Side-chain changes in a nanobody against the DNA polymerase V autoproteolytic subunit

The starting design was a 115-residue nanobody modelled against several strands and neighbouring loops of the autoproteolytic subunit of translesion error-prone DNA polymerase V. All structures and binding outcomes here were computed, and none was measured in an assay.

Target sequence: MSFSILGPIAEGGLKLPLCSFRVPAGFPSPAADHIEAHISLDEVLNIRAPHVYLVSIAGESMQGAGIFEGDLAVVDRALEPVHGHIVVALLNNEPVCKRLCLRGKEVILLSENPKYPPRYVLEGDELVIWGVITCSVRSHV

Starting nanobody: QLQLVESGGGLVQAGGSMRLSCAASRNIGREINGWHRQAPGKQRELVAKISFLSTKYADSVKGRFTISRDNTKNTVYLQMNSLKVEDTAVYYCAAEDPLLGEKYWGQGTQVTVSS

In silico complex, binder last:
Amino acid sequence: MSFSILGPIAEGGLKLPLCSFRVPAGFPSPAADHIEAHISLDEVLNIRAPHVYLVSIAGESMQGAGIFEGDLAVVDRALEPVHGHIVVALLNNEPVCKRLCLRGKEVILLSENPKYPPRYVLEGDELVIWGVITCSVRSHV
Amino acid sequence: QLQLVESGGGLVQAGGSMRLSCAASRNIGREINGWHRQAPGKQRELVAKISFLSTKYADSVKGRFTISRDNTKNTVYLQMNSLKVEDTAVYYCAAEDPLLGEKYWGQGTQVTVSS
């Protein structure tokens, strides 16, 4: 299994100050004490619904999409999957996390890592899309 | 309380057609994805299952029954054509989630096929 389901997201989020300046990497920022707004992470991540789940990512198949082992992923279970979405799915009861590629009648599950070949969804296969990853959260500490 | 609600059942003559529908009593955040049936004295059996871009049918109903989904309404239908007396059963819709290990069932709707 390339992920672990942590559960639905609890209600309530602390509003945090949104700073009014951009911080360039490797440069001292101008002193900007101006707070433009207070916003919750719930609003930033758009996670206030009973069909939104948090999962923990395992493995390396999605590294090219910036999703790494140990990341948290926000999964929307009500969002209709379309071409280009990264999905959490079951292919013949095998849990997978892949990019969905729809070309005419072809359904292809792509890894974002060249070590992993495309998976073609063939006639007779059962593909169940569990949800669409809308964003991910990576800790750097 | 979450409930799946079937509708459209009733009495029909052999050779006839009937359409069942299933909706949730409120938004459940889960896909309704299947129909099962239970004839008197028998075990409940899968009739049809719908997943992303694919469907699966019991052999006894292939070519006669069609499952479909309206994602905008989170409603699943079972179109039953060329009905046989053997199709008489209580029909249940399901929302099954194999990753969470959860199963939700409707209360069932009776379909009776007379000869």
């Amino acid at each position: 299994m390339s992920f672990s389901i942590l559960g639905p997201i609890a209600e309530g989020g602390l509003k945090l100050p949104l700073c009014s300046f951009r911080v360039p990497a490797g440069f001292p920022s101008p002193a900007a004490d101006h707070i433009e707004a207070h916003i919750s992470l719930d609003e930033v991540l758009n996670i206030r619904a009973p069909h939104v789940y948090l999962v923990s990512i395992a493995g390396e198949s999605m590294q090219g999409a910036g999703i790494f082992e140990g990341d948290l992923a926000v999964v929307d279970r009500a969002l209709e999957p379309v071409h280009g979405h990264i999905v959490v799915a079951l292919l013949n009861n095998e849990p997978v996390c892949k990019r969905l590629c729809l070309r005419g009648k072809e359904v292809i599950l792509l890894s974002e890592n060249p070590k992993y070949p495309p998976r073609y969804v063939l006639e007779g296969d059962e593909l169940v899309i569990w949800g669409v990853i809308t964003c991910s959260v990576r800790s750097h500490v | 309380q979450l409930q799946l609600v079937e509708s459209g059942g009733g009495l029909v003559q052999a050779g006839g057609s009937m359409r069942l529908s299933c909706a949730a009593s409120r938004n459940i955040g889960r896909e309704i994805n299947g129909w099962h049936r239970q004839a008197p004295g028998k075990q409940r059996e899968l009739v049809a299952k719908i997943s992303f871009l694919s469907t699966k049918y019991a052999d006894s109903v292939k070519g006669r029954f069609t499952i479909s989904r309206d994602n905008t309404k989170n409603t699943v239908y079972l179109q039953m054509n060329s009905l046989k007396v053997e199709d008489t059963a209580v029909y249940y819709c399901a929302a099954e989630d194999p990753l969470l290990g959860e199963k939700y069932w409707g209360q069932g709707t009776q379909v009776t096929v007379s000869s």

Numbering runs sequentially along each chain, without an antibody scheme. In the binder's CDR2, F52 nestled among target P81, L102, L127 and I129, and its backbone hydrogen-bonded to that of L127. Binder S51 also bonded to the target L127 backbone, K49 formed a salt bridge with target E126, and L53 rested on target V107.

In CDR3, D97 paired with target R77 and hydrogen-bonded to target W130. Binder P98, L99 and L100 together covered a largely hydrophobic patch made of target F3, I5, Y53, L90, P95 and W130. Each mutant was built on and compared with the reference, meaning the best design up to that point.

1. According to the prediction, P98W made the binder far worse at holding the target. The proline had lain against target L90, and with tryptophan the complex could not be modelled confidently. Proline is compact and restricts the backbone, so the swap may have both crowded the patch and loosened CDR3.

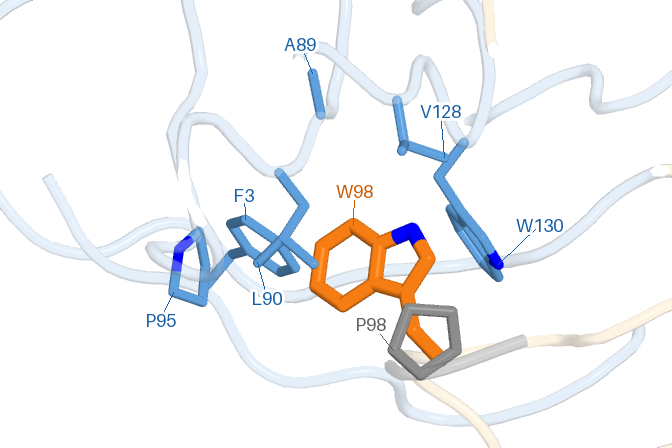
Binder P98W, with the old side chain in gray, the new one in orange, and target residues including L90, P95 and W130 in blue. Each close-up shows one of several predicted models, with close polar atoms joined by dashes; the text goes by what most predictions agree on, which may be fewer bonds.

2. Checked in silico, F52I looked like a major downgrade. The ring had spanned target P81, L102, L127 and I129, whereas the mutant had no reliable placement. Isoleucine is also hydrophobic, but its shorter, beta-branched shape probably could not fill the same space.

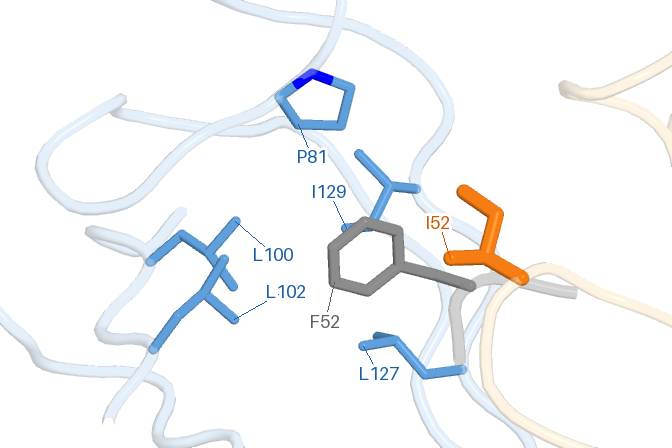
Binder F52I among target P81, L100, L102, L127 and I129.

3. For the mutant carrying F52V and L99I, the predicted strength of binding shrank. Binder F52 had filled the CDR2 site while L99 touched target F3, I5, L90, P95 and W130, and neither replacement could be positioned with confidence. Beta-branched residues may have fitted poorly, though the two effects could not be separated.

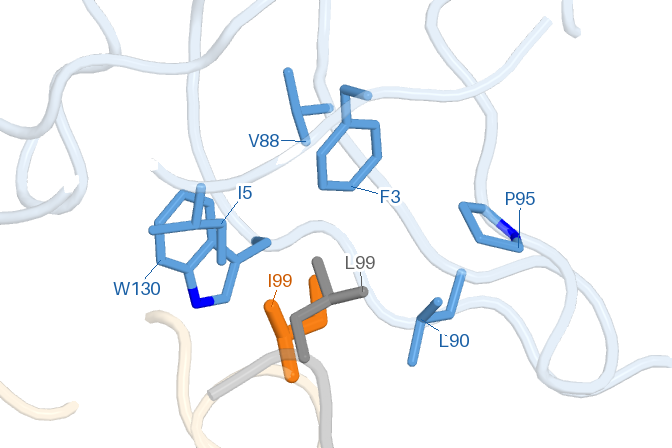
Binder L99I with target F3, I5, L90, P95 and W130.

4. With D97E and L99W, the modelled binder appeared to bind far less tightly. No dependable structure emerged. Glutamate kept the charge, but its extra length could have upset the bonds to target R77 and W130, while tryptophan may have been too bulky for the leucine's site. Either or both could have caused the loss.

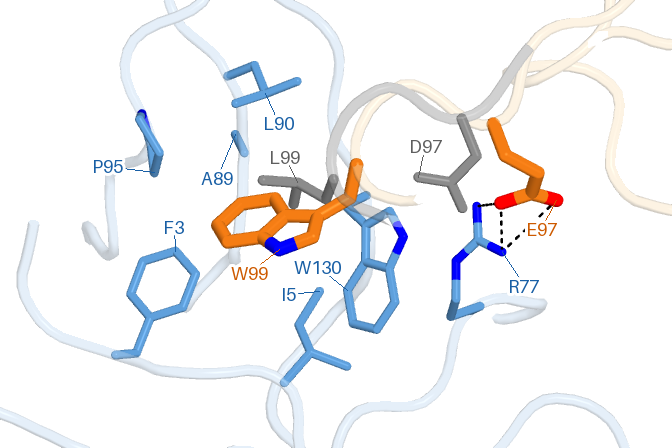
Binder D97E and L99W near target F3, I5, R77, L90 and W130.

5. Modelling suggested that, upon S51R and L99Y, the binder lost much of its affinity. A small serine bonded to the target L127 backbone became a long cation, and a well-packed leucine became a larger, more polar aromatic. Crowding was plausible at either site, but the mutant's position was too uncertain to tell.

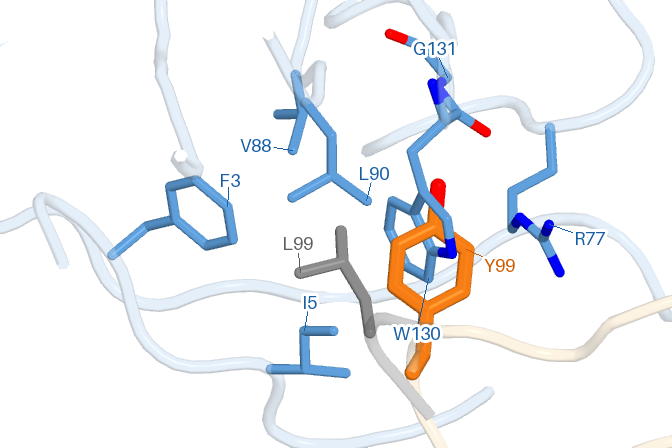
Binder L99Y, laid onto the earlier design's pose, beside target F3, I5, L90 and W130.

6. As for K49R, the binder was predicted to bind about as well as before. Arginine made the same salt bridge to target E126 as lysine, suggesting that either positive side chain could serve. With nothing gained, the reference kept K49.

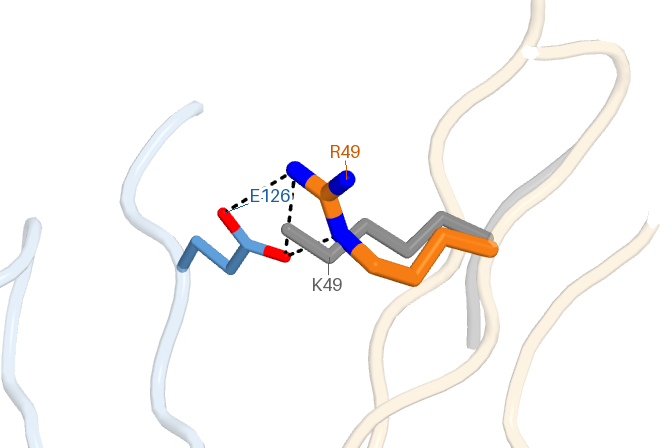
Binder K49R opposite target E126.

7. The prediction had K49Y with F52I making the binder much worse at holding the target. The pair removed both the charge facing target E126 and the ring among target P81, L102, L127 and I129, and no clear binding mode remained. F52I alone had already been very costly, so this said little about the tyrosine.

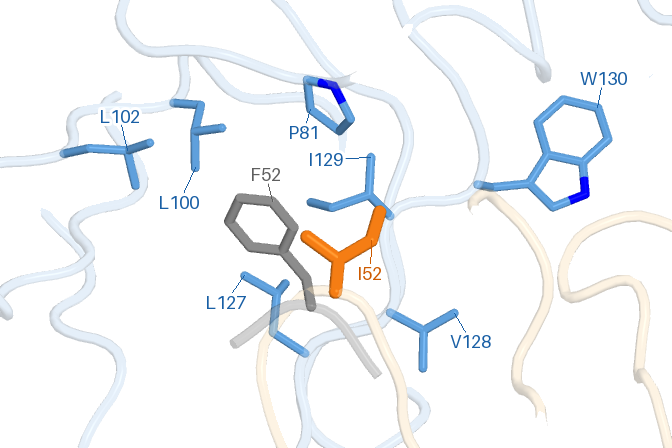
Binder F52I, overlaid on the earlier design's pose, with target P81, L102, L127 and I129.

8. Tested in silico, D97Y looked like a severe downgrade. Aspartate had engaged both target R77 and W130, while the tyrosine mutant gave no trustworthy contacts. A bulky neutral ring cannot form the salt bridge, which probably explained part of the loss.

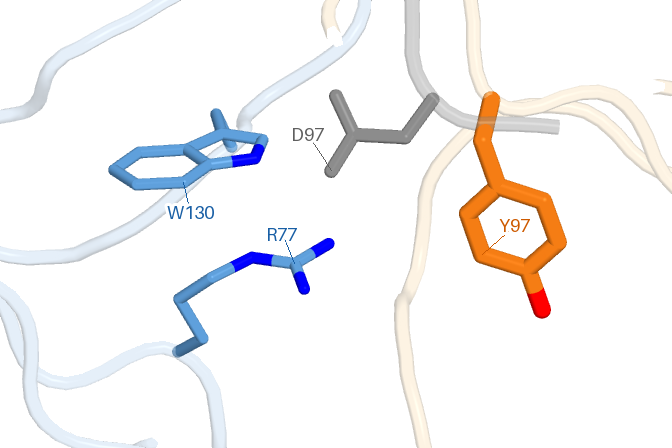
Binder D97Y next to target R77 and W130.

9. For the K49N mutant, computed binding strength fell. Lysine had reached target E126, but with the shorter, neutral asparagine the binder could not be placed reliably. Taken with the tolerated arginine, this pointed to a need for a long, positive side chain.

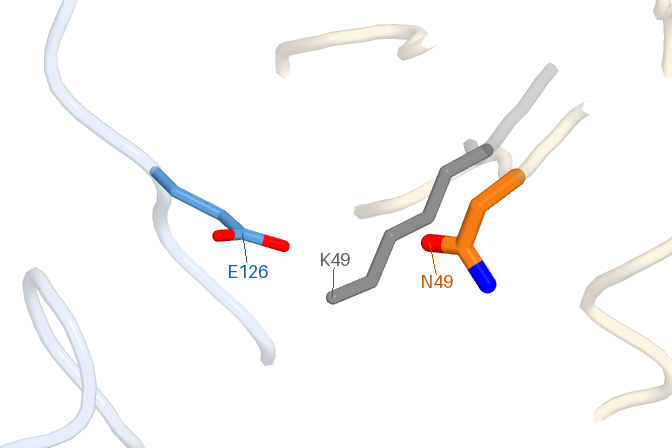
Binder K49N and target E126.

10. With R30K, the binder appeared in the model to bind just as tightly. This CDR1 arginine had only grazed target R77. Lysine gained a hydrogen bond to target Y53 but put its positive charge close to R77, so the two effects may have cancelled. The starting design remained the reference.

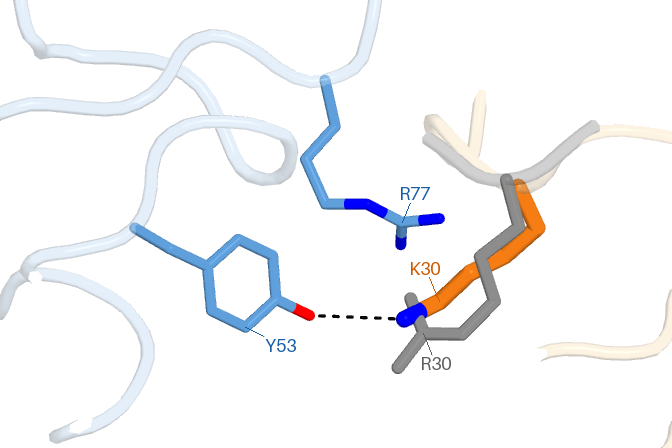
Binder R30K with target Y53 and R77.

11. Modelling suggested that, upon L53R, the binder gained affinity. Leucine had touched only target V107. Arginine kept that contact, added target L102 and hydrogen-bonded to the backbone of target G104. Its aliphatic stem and polar tip seemed to suit a spot where hydrophobic strand residues meet a loop. This mutant became the reference.

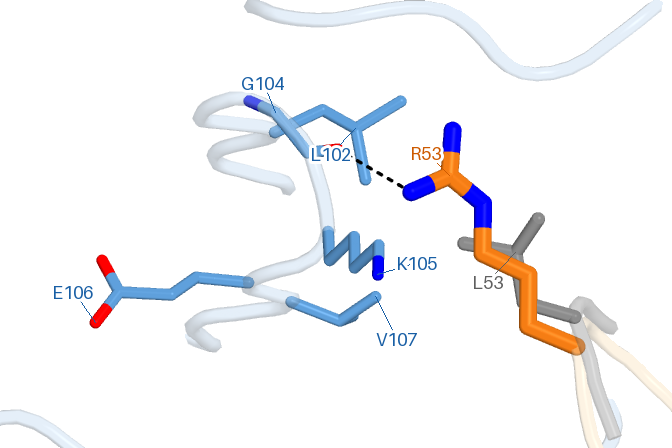
Binder L53R alongside target L102, G104 and V107.

12. As for G29Q, the binder ended up with better predicted binding. Glycine had made no lasting contact, whereas glutamine reached out from CDR1 to hydrogen-bond with target E80. That added link to a target loop probably accounted for the gain, and G29Q was carried forward with L53R.

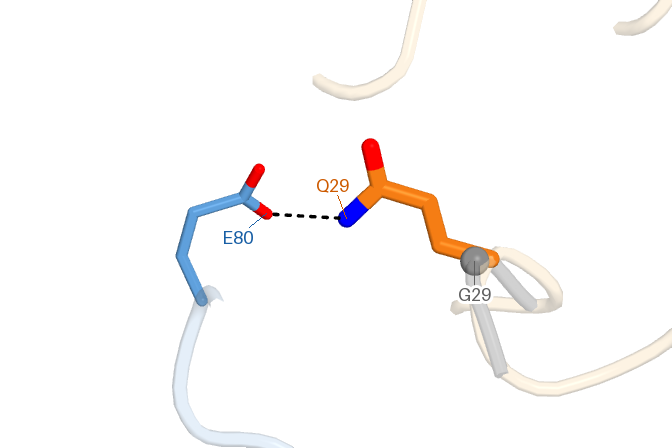
Binder G29Q near target E80.

13. According to the prediction, L99D left the binder far worse at holding the target. In the reference, the leucine lay against target F3, I5, L90 and W130, and with aspartate no convincing complex formed. Burying a carboxylate among these nonpolar groups would likely cost its hydration with little in return.

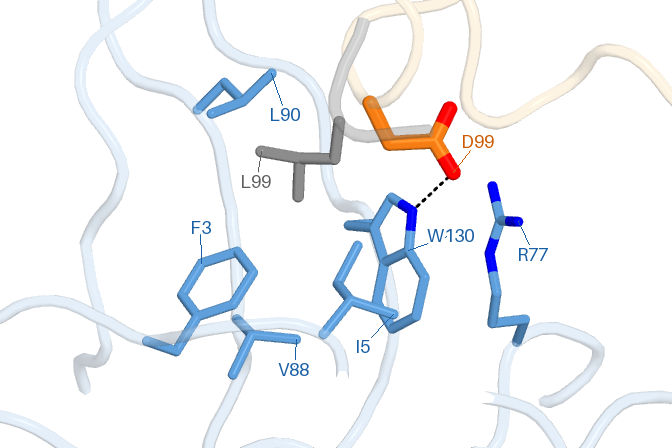
Binder L99D with target F3, I5, L90 and W130.

14. Checked in silico, R53N with L99F looked like a large downgrade. Binder N53 gave up target L102, G104 and V107, instead touching V121 and L127 and bonding to the backbones of D125 and L127. Binder F99 kept the leucine's partners and added target V88 and A89, while binder F52 lost a contact with target L100. The contacts did not readily explain so large a drop, and neither mutation was tried alone. Both were discarded.

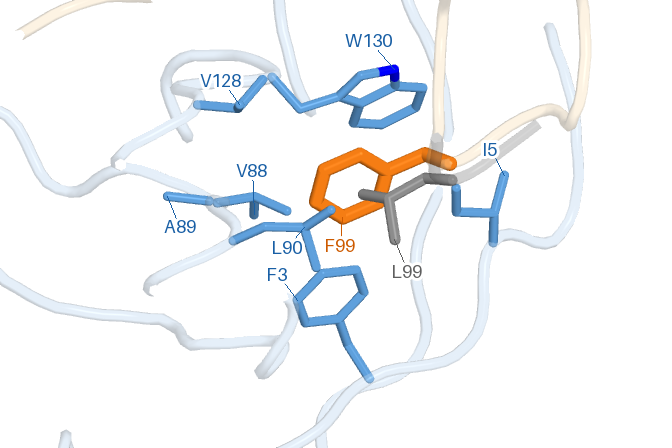
Binder L99F among target F3, I5, V88, A89, L90 and W130.

15. For the mutant carrying R30G and S54R, predicted binding strength grew. In the current reference, binder R30 lay against target R77, P81 and W130 and bonded to the I129 backbone. Glycine traded those contacts for a hydrogen bond from its own backbone to target R77. Binder S54 had only skimmed target D125 and E126, whereas R54 bonded to the backbones of target V121 and L122. Binder N27 and Q29 also settled onto target A78, and Q29 bonded to the target L79 backbone, although F52 lost touch with target V107. Glycine may have let CDR1 reseat while arginine extended CDR2's reach, but the credit could not be divided. Both mutations were kept.

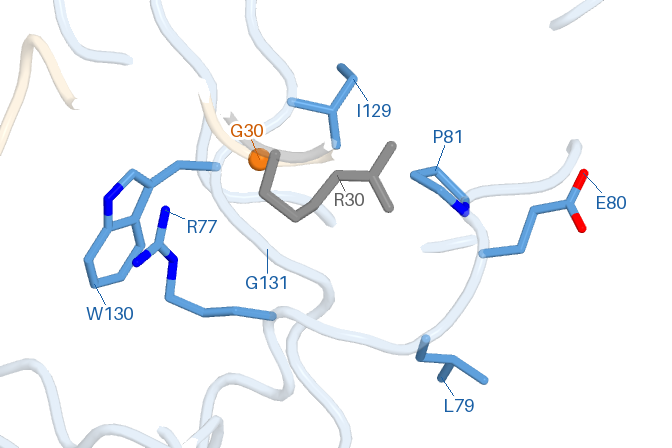
Binder R30G beside target R77, L79, P81, I129 and W130.

The best design overall combined G29Q, R30G, L53R and S54R, and was predicted to bind far better than the start.

Final nanobody: QLQLVESGGGLVQAGGSMRLSCAASRNIQGEINGWHRQAPGKQRELVAKISFRRTKYADSVKGRFTISRDNTKNTVYLQMNSLKVEDTAVYYCAAEDPLLGEKYWGQGTQVTVSS

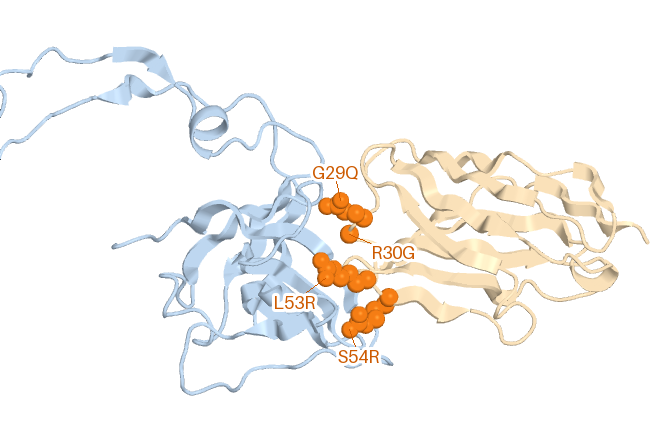
The whole final complex, with the target in pale blue, the binder in pale orange, and G29Q, R30G, L53R and S54R marked as orange spheres.

For this target, the predictions favored two hydrophobic anchors with closely matched shapes. One was an aromatic binder F52, set among target P81, L100, L102, L127 and I129 and supported by hydrogen bonds from S51 and its own backbone to the L127 backbone. The other was binder P98, L99 and L100 on the patch around target I5, L90 and W130. Beside these, the models preferred a short acid at binder position 97, facing target R77 and W130, and lysine or arginine at 49, facing target E126.

The predicted gains came around that core, largely alongside new hydrogen bonds to target loops. Favored residues were arginine at binder position 53, glutamine at 29 (bonded in the final model to the backbones of target A78 and L79), and, as a pair, glycine at 30 with arginine at 54. The predictions argued against replacing the ring at 52 with isoleucine, putting large aromatics at 97 or 98, burying an acid at 99, or removing the charge at 49. Every other replacement of L99 also fared worse, though always together with a second mutation, so leucine remained the best-supported choice there.